Side-chain swaps in a minibinder against prefoldin subunit beta

The target is the beta subunit of an archaeal prefoldin, a chaperone that holds unfolded proteins with long coiled-coil arms. The site lies along two helices and mixes aliphatic side chains with charged and polar ones, including several arginines.

Target sequence: MSERTIPPNVQQQVLRLQQLQQSLSLLLTEKQRIESELAEVNAALEEINKMDDSAVLFKAVGPVLVQTSKEKMVAELTERKELADTRLKVIERQESRARAQIESLQKEVQKLLSGGQATEQ

Starting binder, 79 residues: MSEKLEELVRLLIIYGAIAERDEEDKREIAEEILLIADEGAREDPAAAEAYIREIEDEIKRQGSEIPREVLRELRRRIG

Backbone model:
Amino acid sequence: MSERTIPPNVQQQVLRLQQLQQSLSLLLTEKQRIESELAEVNAALEEINKMDDSAVLFKAVGPVLVQTSKEKMVAELTERKELADTRLKVIERQESRARAQIESLQKEVQKLLSGGQATEQ
Amino acid sequence: MSEKLEELVRLLIIYGAIAERDEEDKREIAEEILLIADEGAREDPAAAEAYIREIEDEIKRQGSEIPREVLRELRRRIG
């Protein structure tokens, strides 16, 4: 759209709409990553909880496998799960708000463009 | 880029998307940013300035009042 033919108030609203859409896209990408992390953590916890409390476990630390215990691993995975759940709740709230703002702003931009034409008639 | 720094960047993306008046969500994510930055600085003190720079760049990019408390506290912890 040409800047010379678009009223400044409409240009400002279109820019804001574009910014909201970009923000939503980034949120959705992060949401998918967190959902994948939660699935991995939940699957690991499910398997580890079946093990005997004396089980010897190993975790990868870079190129090295480090011995750990069921108790330590459950504590670490539970903490990861809690952090991921908290982030996911924030993302879901902000996703819902962004979608509502985008819908509202799309209608406002459409009305301004249509209202300008109707006014000229 | 270290795993901690990548996580920090992801948290900054979430923080930037939080609605301006959602102080509870902002506080929650800001606390996580502080924890990750502090942990990263302890693991690699040479990277501490990179964490501060990422937070400062996010403030500039969004034109928002990202909590200066977060920056002040991080600088205090790095020394």
């Amino acid at each position: 759209m040409s800047e010379r033919t678009i009223p400044p108030n409409v240009q400002q609203q279109v820019l804001r709409l574009q910014q909201l859409q970009q923000s939503l896209s980034l949120l959705l990408t992060e949401k998918q990553r967190i959902e994948s992390e939660l699935a991995e953590v939940n699957a690991a916890l499910e398997e580890i909880n079946k093990m005997d409390d004396s089980a010897v476990l190993f975790k990868a630390v870079g190129p090295v496998l480090v011995q750990t215990s069921k108790e330590k691993m459950v504590a670490e995975l539970t903490e990861r799960k809690e952090l991921a759940d908290t982030r996911l709740k924030v993302i879901e709230r902000q996703e819902s708000r962004a979608r509502a703002q985008i819908e509202s702003l799309q209608k406002e931009v459409q009305k301004l463009l249509s209202g300008g034409q109707a006014t000229e008639q | 880029m270290s795993e901690k720094l990548e996580e920090l960047v992801r948290l900054l993306i979430i923080y930037g998307a939080i609605a301006e008046r959602d102080e509870e969500d902002k506080r929650e994510i800001a606390e996580e940013i502080l924890l990750i930055a502090d942990e990263g600085a302890r693991e690699d003190p040479a990277a501490a300035e990179a964490y501060i720079r990422e937070i400062e760049d996010e403030i500039k990019r969004q034109g928002s009042e990202i909590p200066r408390e977060v920056l002040r506290e991080l600088r205090r912890r790095i020394g």

All structures and changes in binding here come from computation, not measurement.

Trial 1 is I29L, in the binder's second helix, where isoleucine rests against target V90. Compared with the starting design, the variant is predicted to bind more weakly. Leucine still reaches V90, and binder E28 even gains a salt bridge to target R93, so the contacts do not explain the loss. I29 stays.

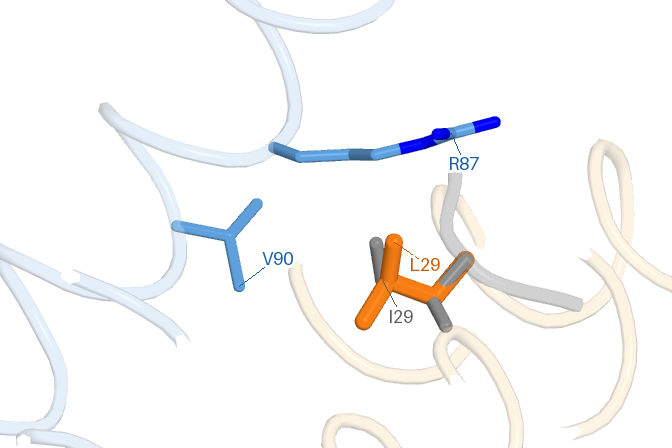
I29L beside target R87 and V90, with the old side chain gray, the new one orange and target residues blue. Only one of the repeated predictions is pictured each time, with dashes for its possible hydrogen bonds; the text goes by what most predictions agree on, which may be fewer bonds.

Trial 2 is L11Q, in the first helix, where leucine lies against target R87. Checked in silico, it looks like a large downgrade. The binder has no reliable placement on the target. Leucine probably covers the hydrocarbon stem of the arginine, a job that suits a polar amide poorly. L11 stays.

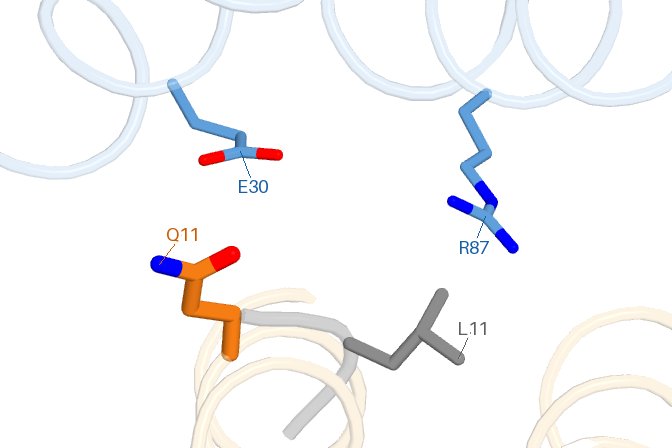
L11Q laid onto the earlier pose, near target E30 and R87.

Trial 3 is E32Q, in the second helix, where glutamate leans on target R87 and forms a salt bridge with it. Think of this swap as a predicted upgrade to binding. Glutamine hydrogen-bonds to R87 and to the backbone of target L83, and touches both residues. Binder I29 now reaches R87 and binder L35 reaches L83, although binder I13 loses target L26 and binder E39 nears the like-charged target E79. The likely advantage is that an amide can donate a hydrogen bond as well as accept one. E32Q is carried forward.

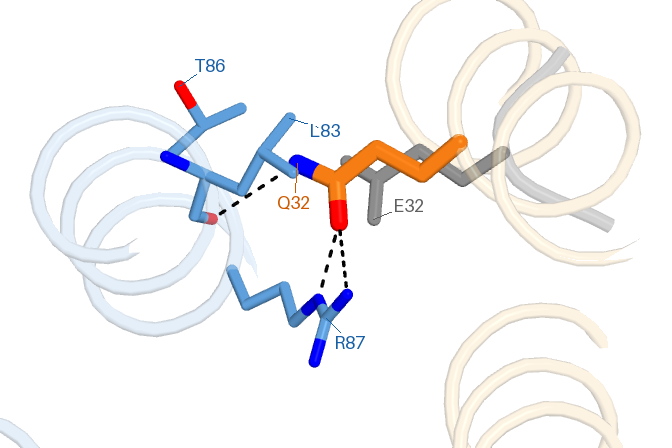
E32Q with target L83, T86 and R87.

Trial 4 pairs I14R with D25H. In the first helix, I14 contacts target E30 and I91. In the second, D25 touches target V90, forms a salt bridge with R93 and hydrogen-bonds to Q94. Predicted binding deteriorates sharply from the best design so far, and no dependable pose emerges. Burying a charge or losing the salt bridge could each be responsible. Neither swap is kept.

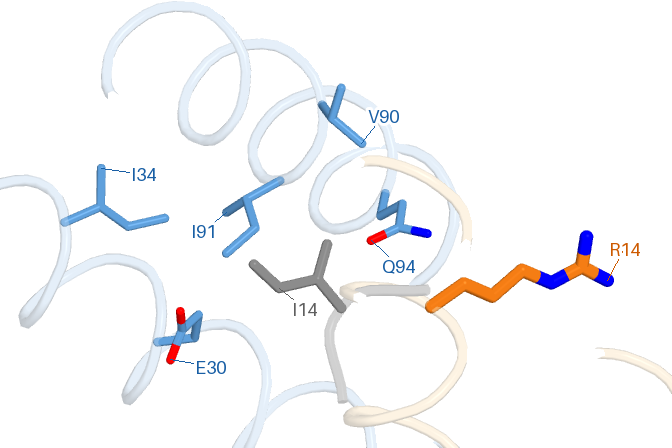
I14R among target E30, I34, V90, I91 and Q94.

Trial 5 is R21D, in the loop between the first two helices, where arginine has no lasting contact with the target. Here is what the swap does: it raises predicted affinity. Aspartate forms a salt bridge with target R97, which already pairs with binder D22. An acid plausibly suits this positive end of the site better than another arginine. R21D is carried forward.

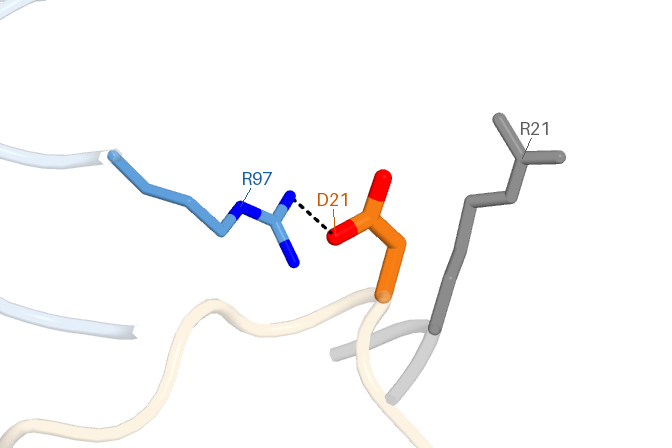
R21D with target R97.

Trial 6 is D25E, lengthening the aspartate that meets target V90, R93 and Q94. Against the best design so far, the variant is expected to bind far more weakly, and its placement is uncertain. The charge is unchanged, which suggests that the carboxylate needs aspartate's short reach to meet both polar partners. D25 stays.

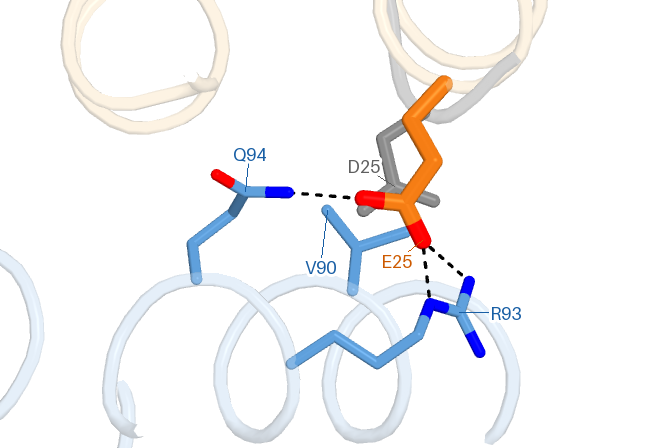
D25E with target V90, R93 and Q94.

Trial 7 is Q32L, replacing the glutamine that hydrogen-bonds to target R87 and the L83 backbone. In silico, this looks like a major downgrade. Leucine touches target R87 and I91 but makes neither bond. Binder E7 and I29 no longer rest on R87, and binder R10 loses target E30. Since both glutamate and glutamine fare better, a polar partner for R87 seems important here. Q32 stays.

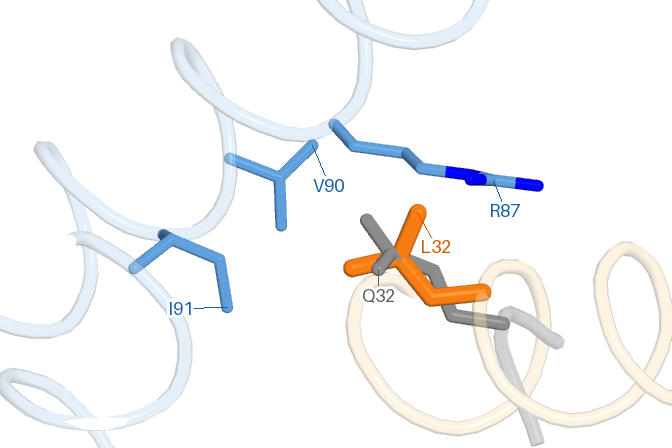
Q32L with target R87, V90 and I91, the old binder laid onto the new pose.

Trial 8 is I18N, in the loop, where isoleucine sits against target V90 and Q94. Think of it as a steep downgrade to modelled binding. No convincing complex forms, perhaps because asparagine puts a polar amide where a branched, nonpolar side chain met the valine. I18 stays.

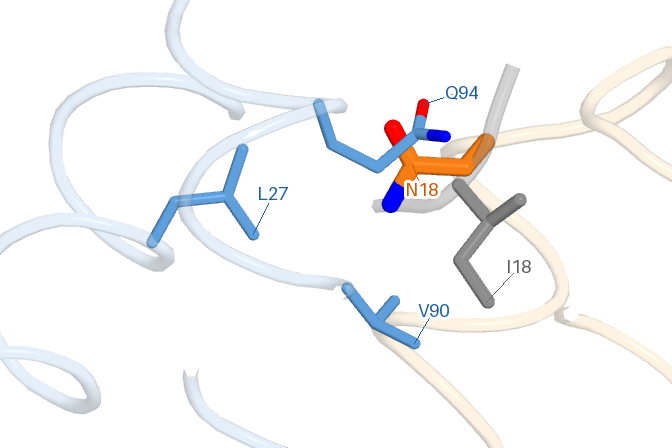
I18N laid onto the earlier pose, near target L27, V90 and Q94.

Trial 9 is D25Y, at the aspartate that links target R93 and Q94 beside V90. Computed binding deteriorates greatly, leaving no trustworthy pose. Tyrosine removes the charge, and its ring is probably too large for the space. The swap is dropped.

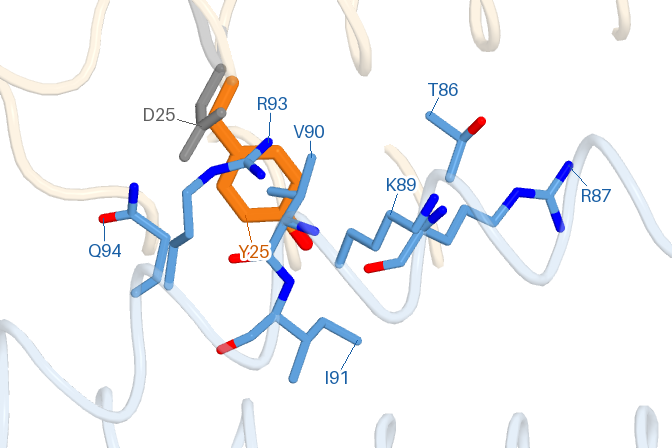
D25Y laid onto the earlier pose, with nearby target residues including V90, R93 and Q94.

Trial 10 is I14E, at the isoleucine lying against target E30 and I91. What this does to the binder is lower its predicted affinity drastically. The pose is unresolved, but a carboxylate here would presumably be partly buried and repelled by E30. I14 stays.

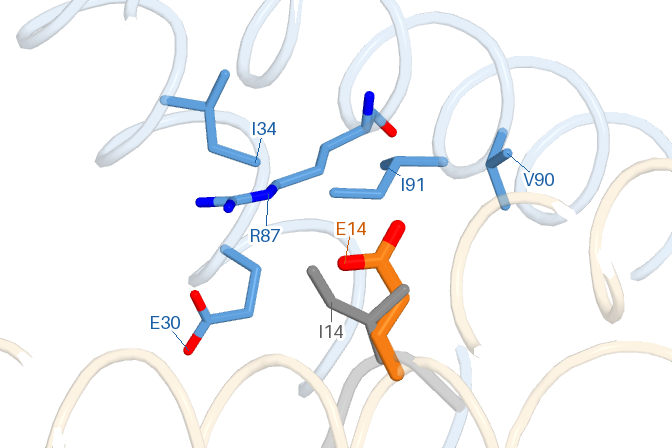
I14E laid onto the earlier pose, among target E30, I34, R87, V90 and I91.

Trial 11 is I18Q, at the loop contact with target V90 and Q94. Next to the best design so far, the variant is predicted to bind much more weakly. It finds no settled position. The longer amide fares poorly just as asparagine does, so reach is unlikely to be what is missing. The swap is dropped.

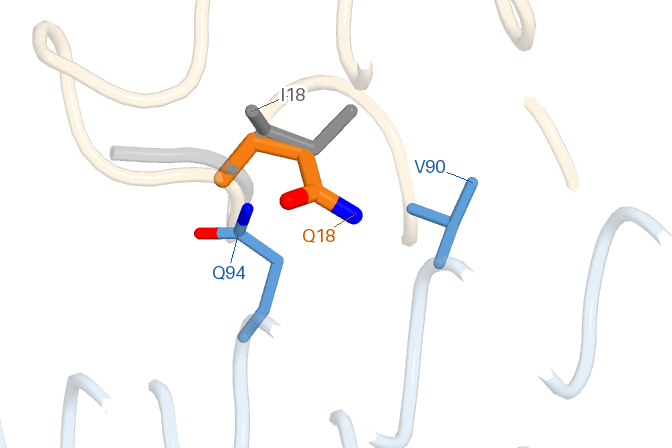
I18Q laid onto the earlier pose, near target V90 and Q94.

Trial 12 is E28W, in the second helix, where glutamate only grazes target T86 and V90. Checked computationally, it looks like a large downgrade. Tryptophan spreads over target T86, R87 and V90, but binder I29 loses R87, and binder Q32 loses both its packing and its hydrogen bond with target L83. The ring seems to make its contacts at the expense of more useful ones nearby. It is not kept.

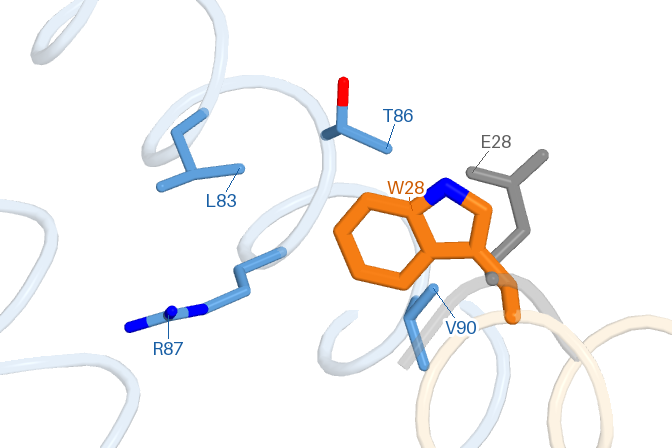
E28W with target L83, T86, R87 and V90.

Trial 13 pairs I14N with I36W. Binder I14 contacts target E30 and I91, while I36, in the second helix, just brushes target R87. Think of the pair as a severe downgrade to predicted binding. There is no reliable pose to inspect. Lost hydrophobic contact at position 14 is a plausible cause, though the added tryptophan may also interfere. Both are dropped.

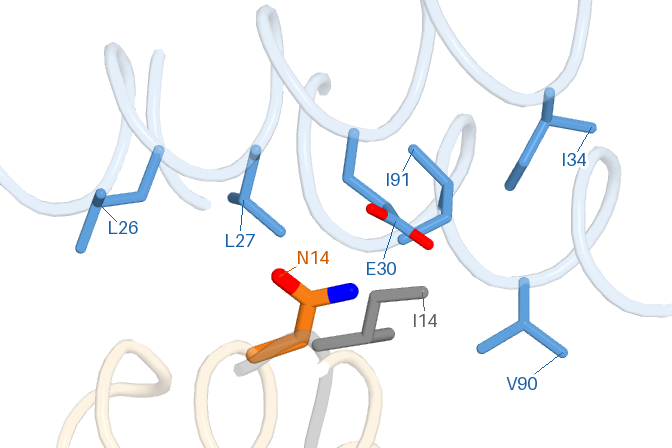
I14N among target L26, L27, E30, I34, V90 and I91.

Trial 14 pairs E28L with P67L. Binder E28 lightly touches target T86 and V90, and P67, in the fourth helix, has no persistent target contact. Modelled binding improves after these swaps. L28 settles against V90, binder A17 gains target S23, and L67 stays off the interface. A moderate hydrophobe at position 28 may cover the valine without tryptophan's disruption, but L67 could act through the fold, so neither gets sole credit. Both are carried forward.

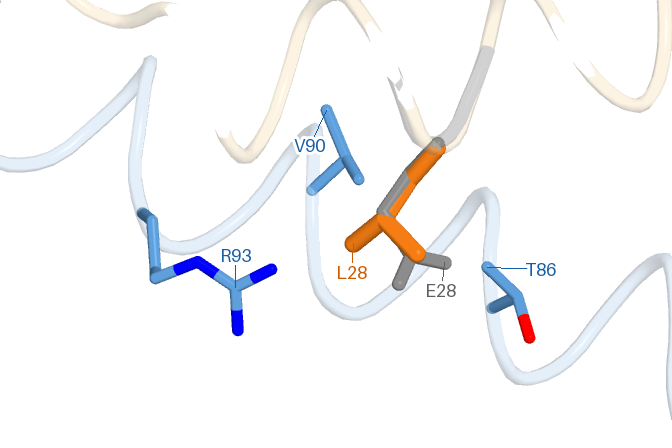
E28L with target T86, V90 and R93.

Trial 15 is A17S, at the end of the first helix, where alanine meets target S23 and L27. Here is what it does: it leaves predicted affinity about unchanged. Serine keeps L27 and loses S23, suggesting that either small side chain fits and that the S23 contact matters little. A17 stays.

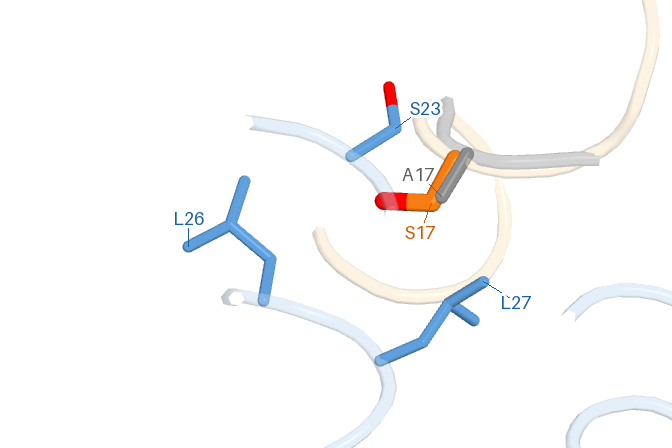
A17S with target S23, L26 and L27.

Trial 16 is I14W, enlarging the side chain that touches target E30 and I91. Versus the best design so far, the variant is computed to bind far more weakly. Tryptophan reaches target I34, R87, V90 and I91, and binder L28 gains target T86. However, binder E7 no longer lies against R87, and binder I18 loses V90. Hydrophobicity alone appears insufficient, with the ring probably crowding its neighbours. I14 stays.

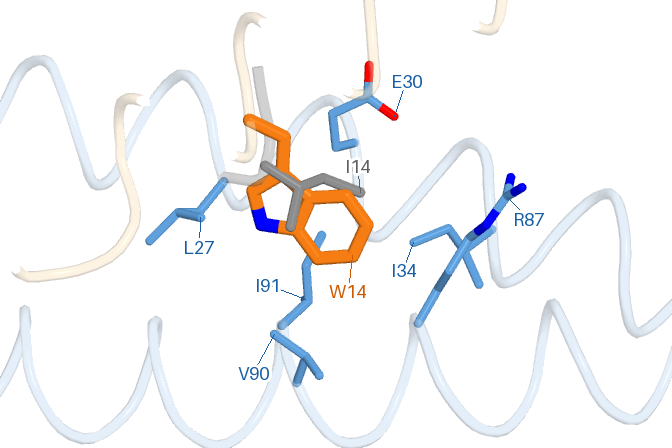
I14W among target L27, E30, I34, R87, V90 and I91.

Trial 17 is L11W, at the leucine resting on target R87. In silico, it looks like a heavy downgrade. Tryptophan hydrogen-bonds to target E30 and contacts E30, R87, V90 and I91, but the whole binder shifts. Binder R10 gains a salt bridge to E30 and binder I14 reaches target L26, while binder K4 comes close to the like-charged R87. Binder E7, A17 and I18 lose their packing against target R87, L27 and V90, respectively. The ring likely forces a poorer overall fit. L11 stays.

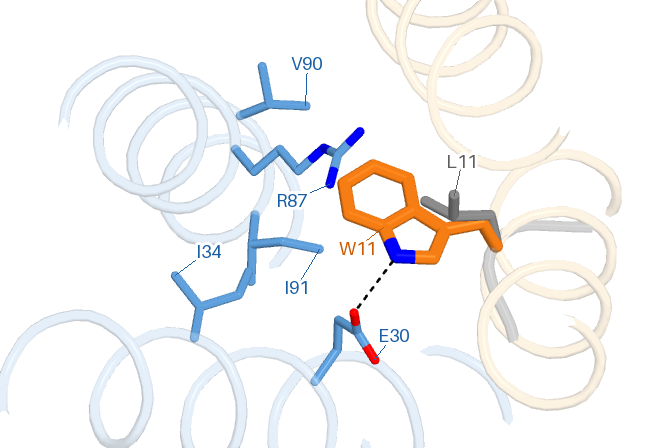
L11W with target E30, I34, R87, V90 and I91, the old binder laid onto the new pose.

Trial 18 is I18T, at the isoleucine beside target V90 and Q94. Think of it as roughly neutral for predicted binding. Threonine keeps Q94 and gives up V90, so losing the valine contact alone probably does not explain the asparagine and glutamine results. Threonine shares isoleucine's branching at the beta carbon, which both amides lack, and that shape may be what the loop needs. I18 stays.

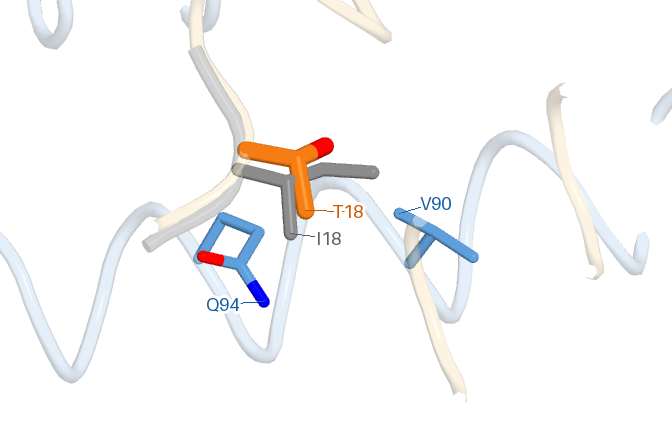
I18T with target V90 and Q94.

Trial 19 pairs D25Q with I29E. Binder D25 engages target V90, R93 and Q94, and binder I29 lies against target R87 and V90. Predicted binding deteriorates steeply, with no credible placement. The pair removes the charge facing R93 and adds one beside the nonpolar V90, and either could account for the loss. Neither is kept.

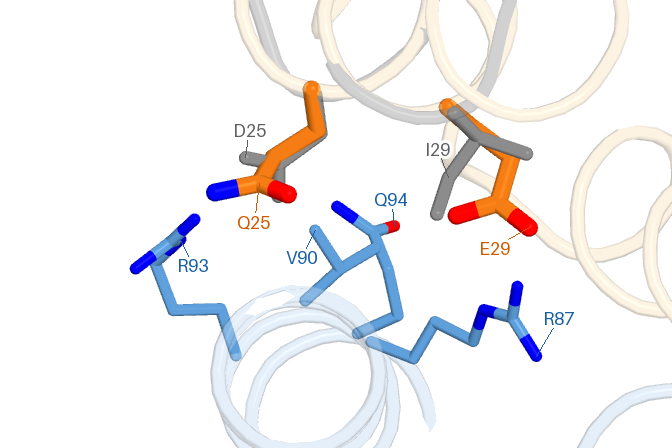
D25Q and I29E laid onto the earlier pose, near target R87, V90, R93 and Q94.

The best design overall is that of trial 14, carrying R21D, E28L, E32Q and P67L. It is predicted to bind far better than the start, and its interface is modelled with confidence.

Final sequence: MSEKLEELVRLLIIYGAIAEDDEEDKRLIAEQILLIADEGAREDPAAAEAYIREIEDEIKRQGSEILREVLRELRRRIG

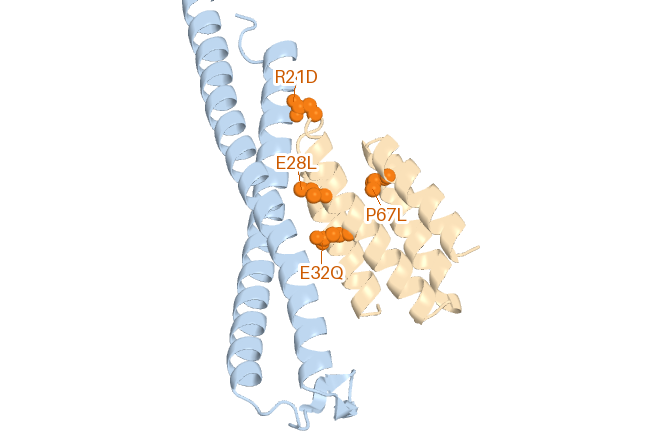
The final complex, with the target pale blue, the binder pale orange and side chains that differ from the start as orange spheres.

For this target, the predictions favor a centre of medium-sized aliphatic side chains: binder L11 on target R87, I14 on target E30 and I91, and I29 on target R87 and V90, where even leucine fares worse. Binder position 18 appears to want a beta-branched residue, and position 17 accepts alanine or serine. Leucine at binder position 28 fits beside target V90, though it is tested only together with P67L.

Around that centre, the predictions favor well-placed polar groups: an aspartate at binder position 21 for target R97, an aspartate at 25 for target R93 and Q94, and a glutamine at 32 for target R87 and the L83 backbone. They argue against polar or charged residues at binder positions 11 and 14, amides at 18, a longer side chain at 25 and leucine at 32. They also disfavor tryptophan at 11, 14 and 28, where it touches more of the target but costs its neighbours their contacts.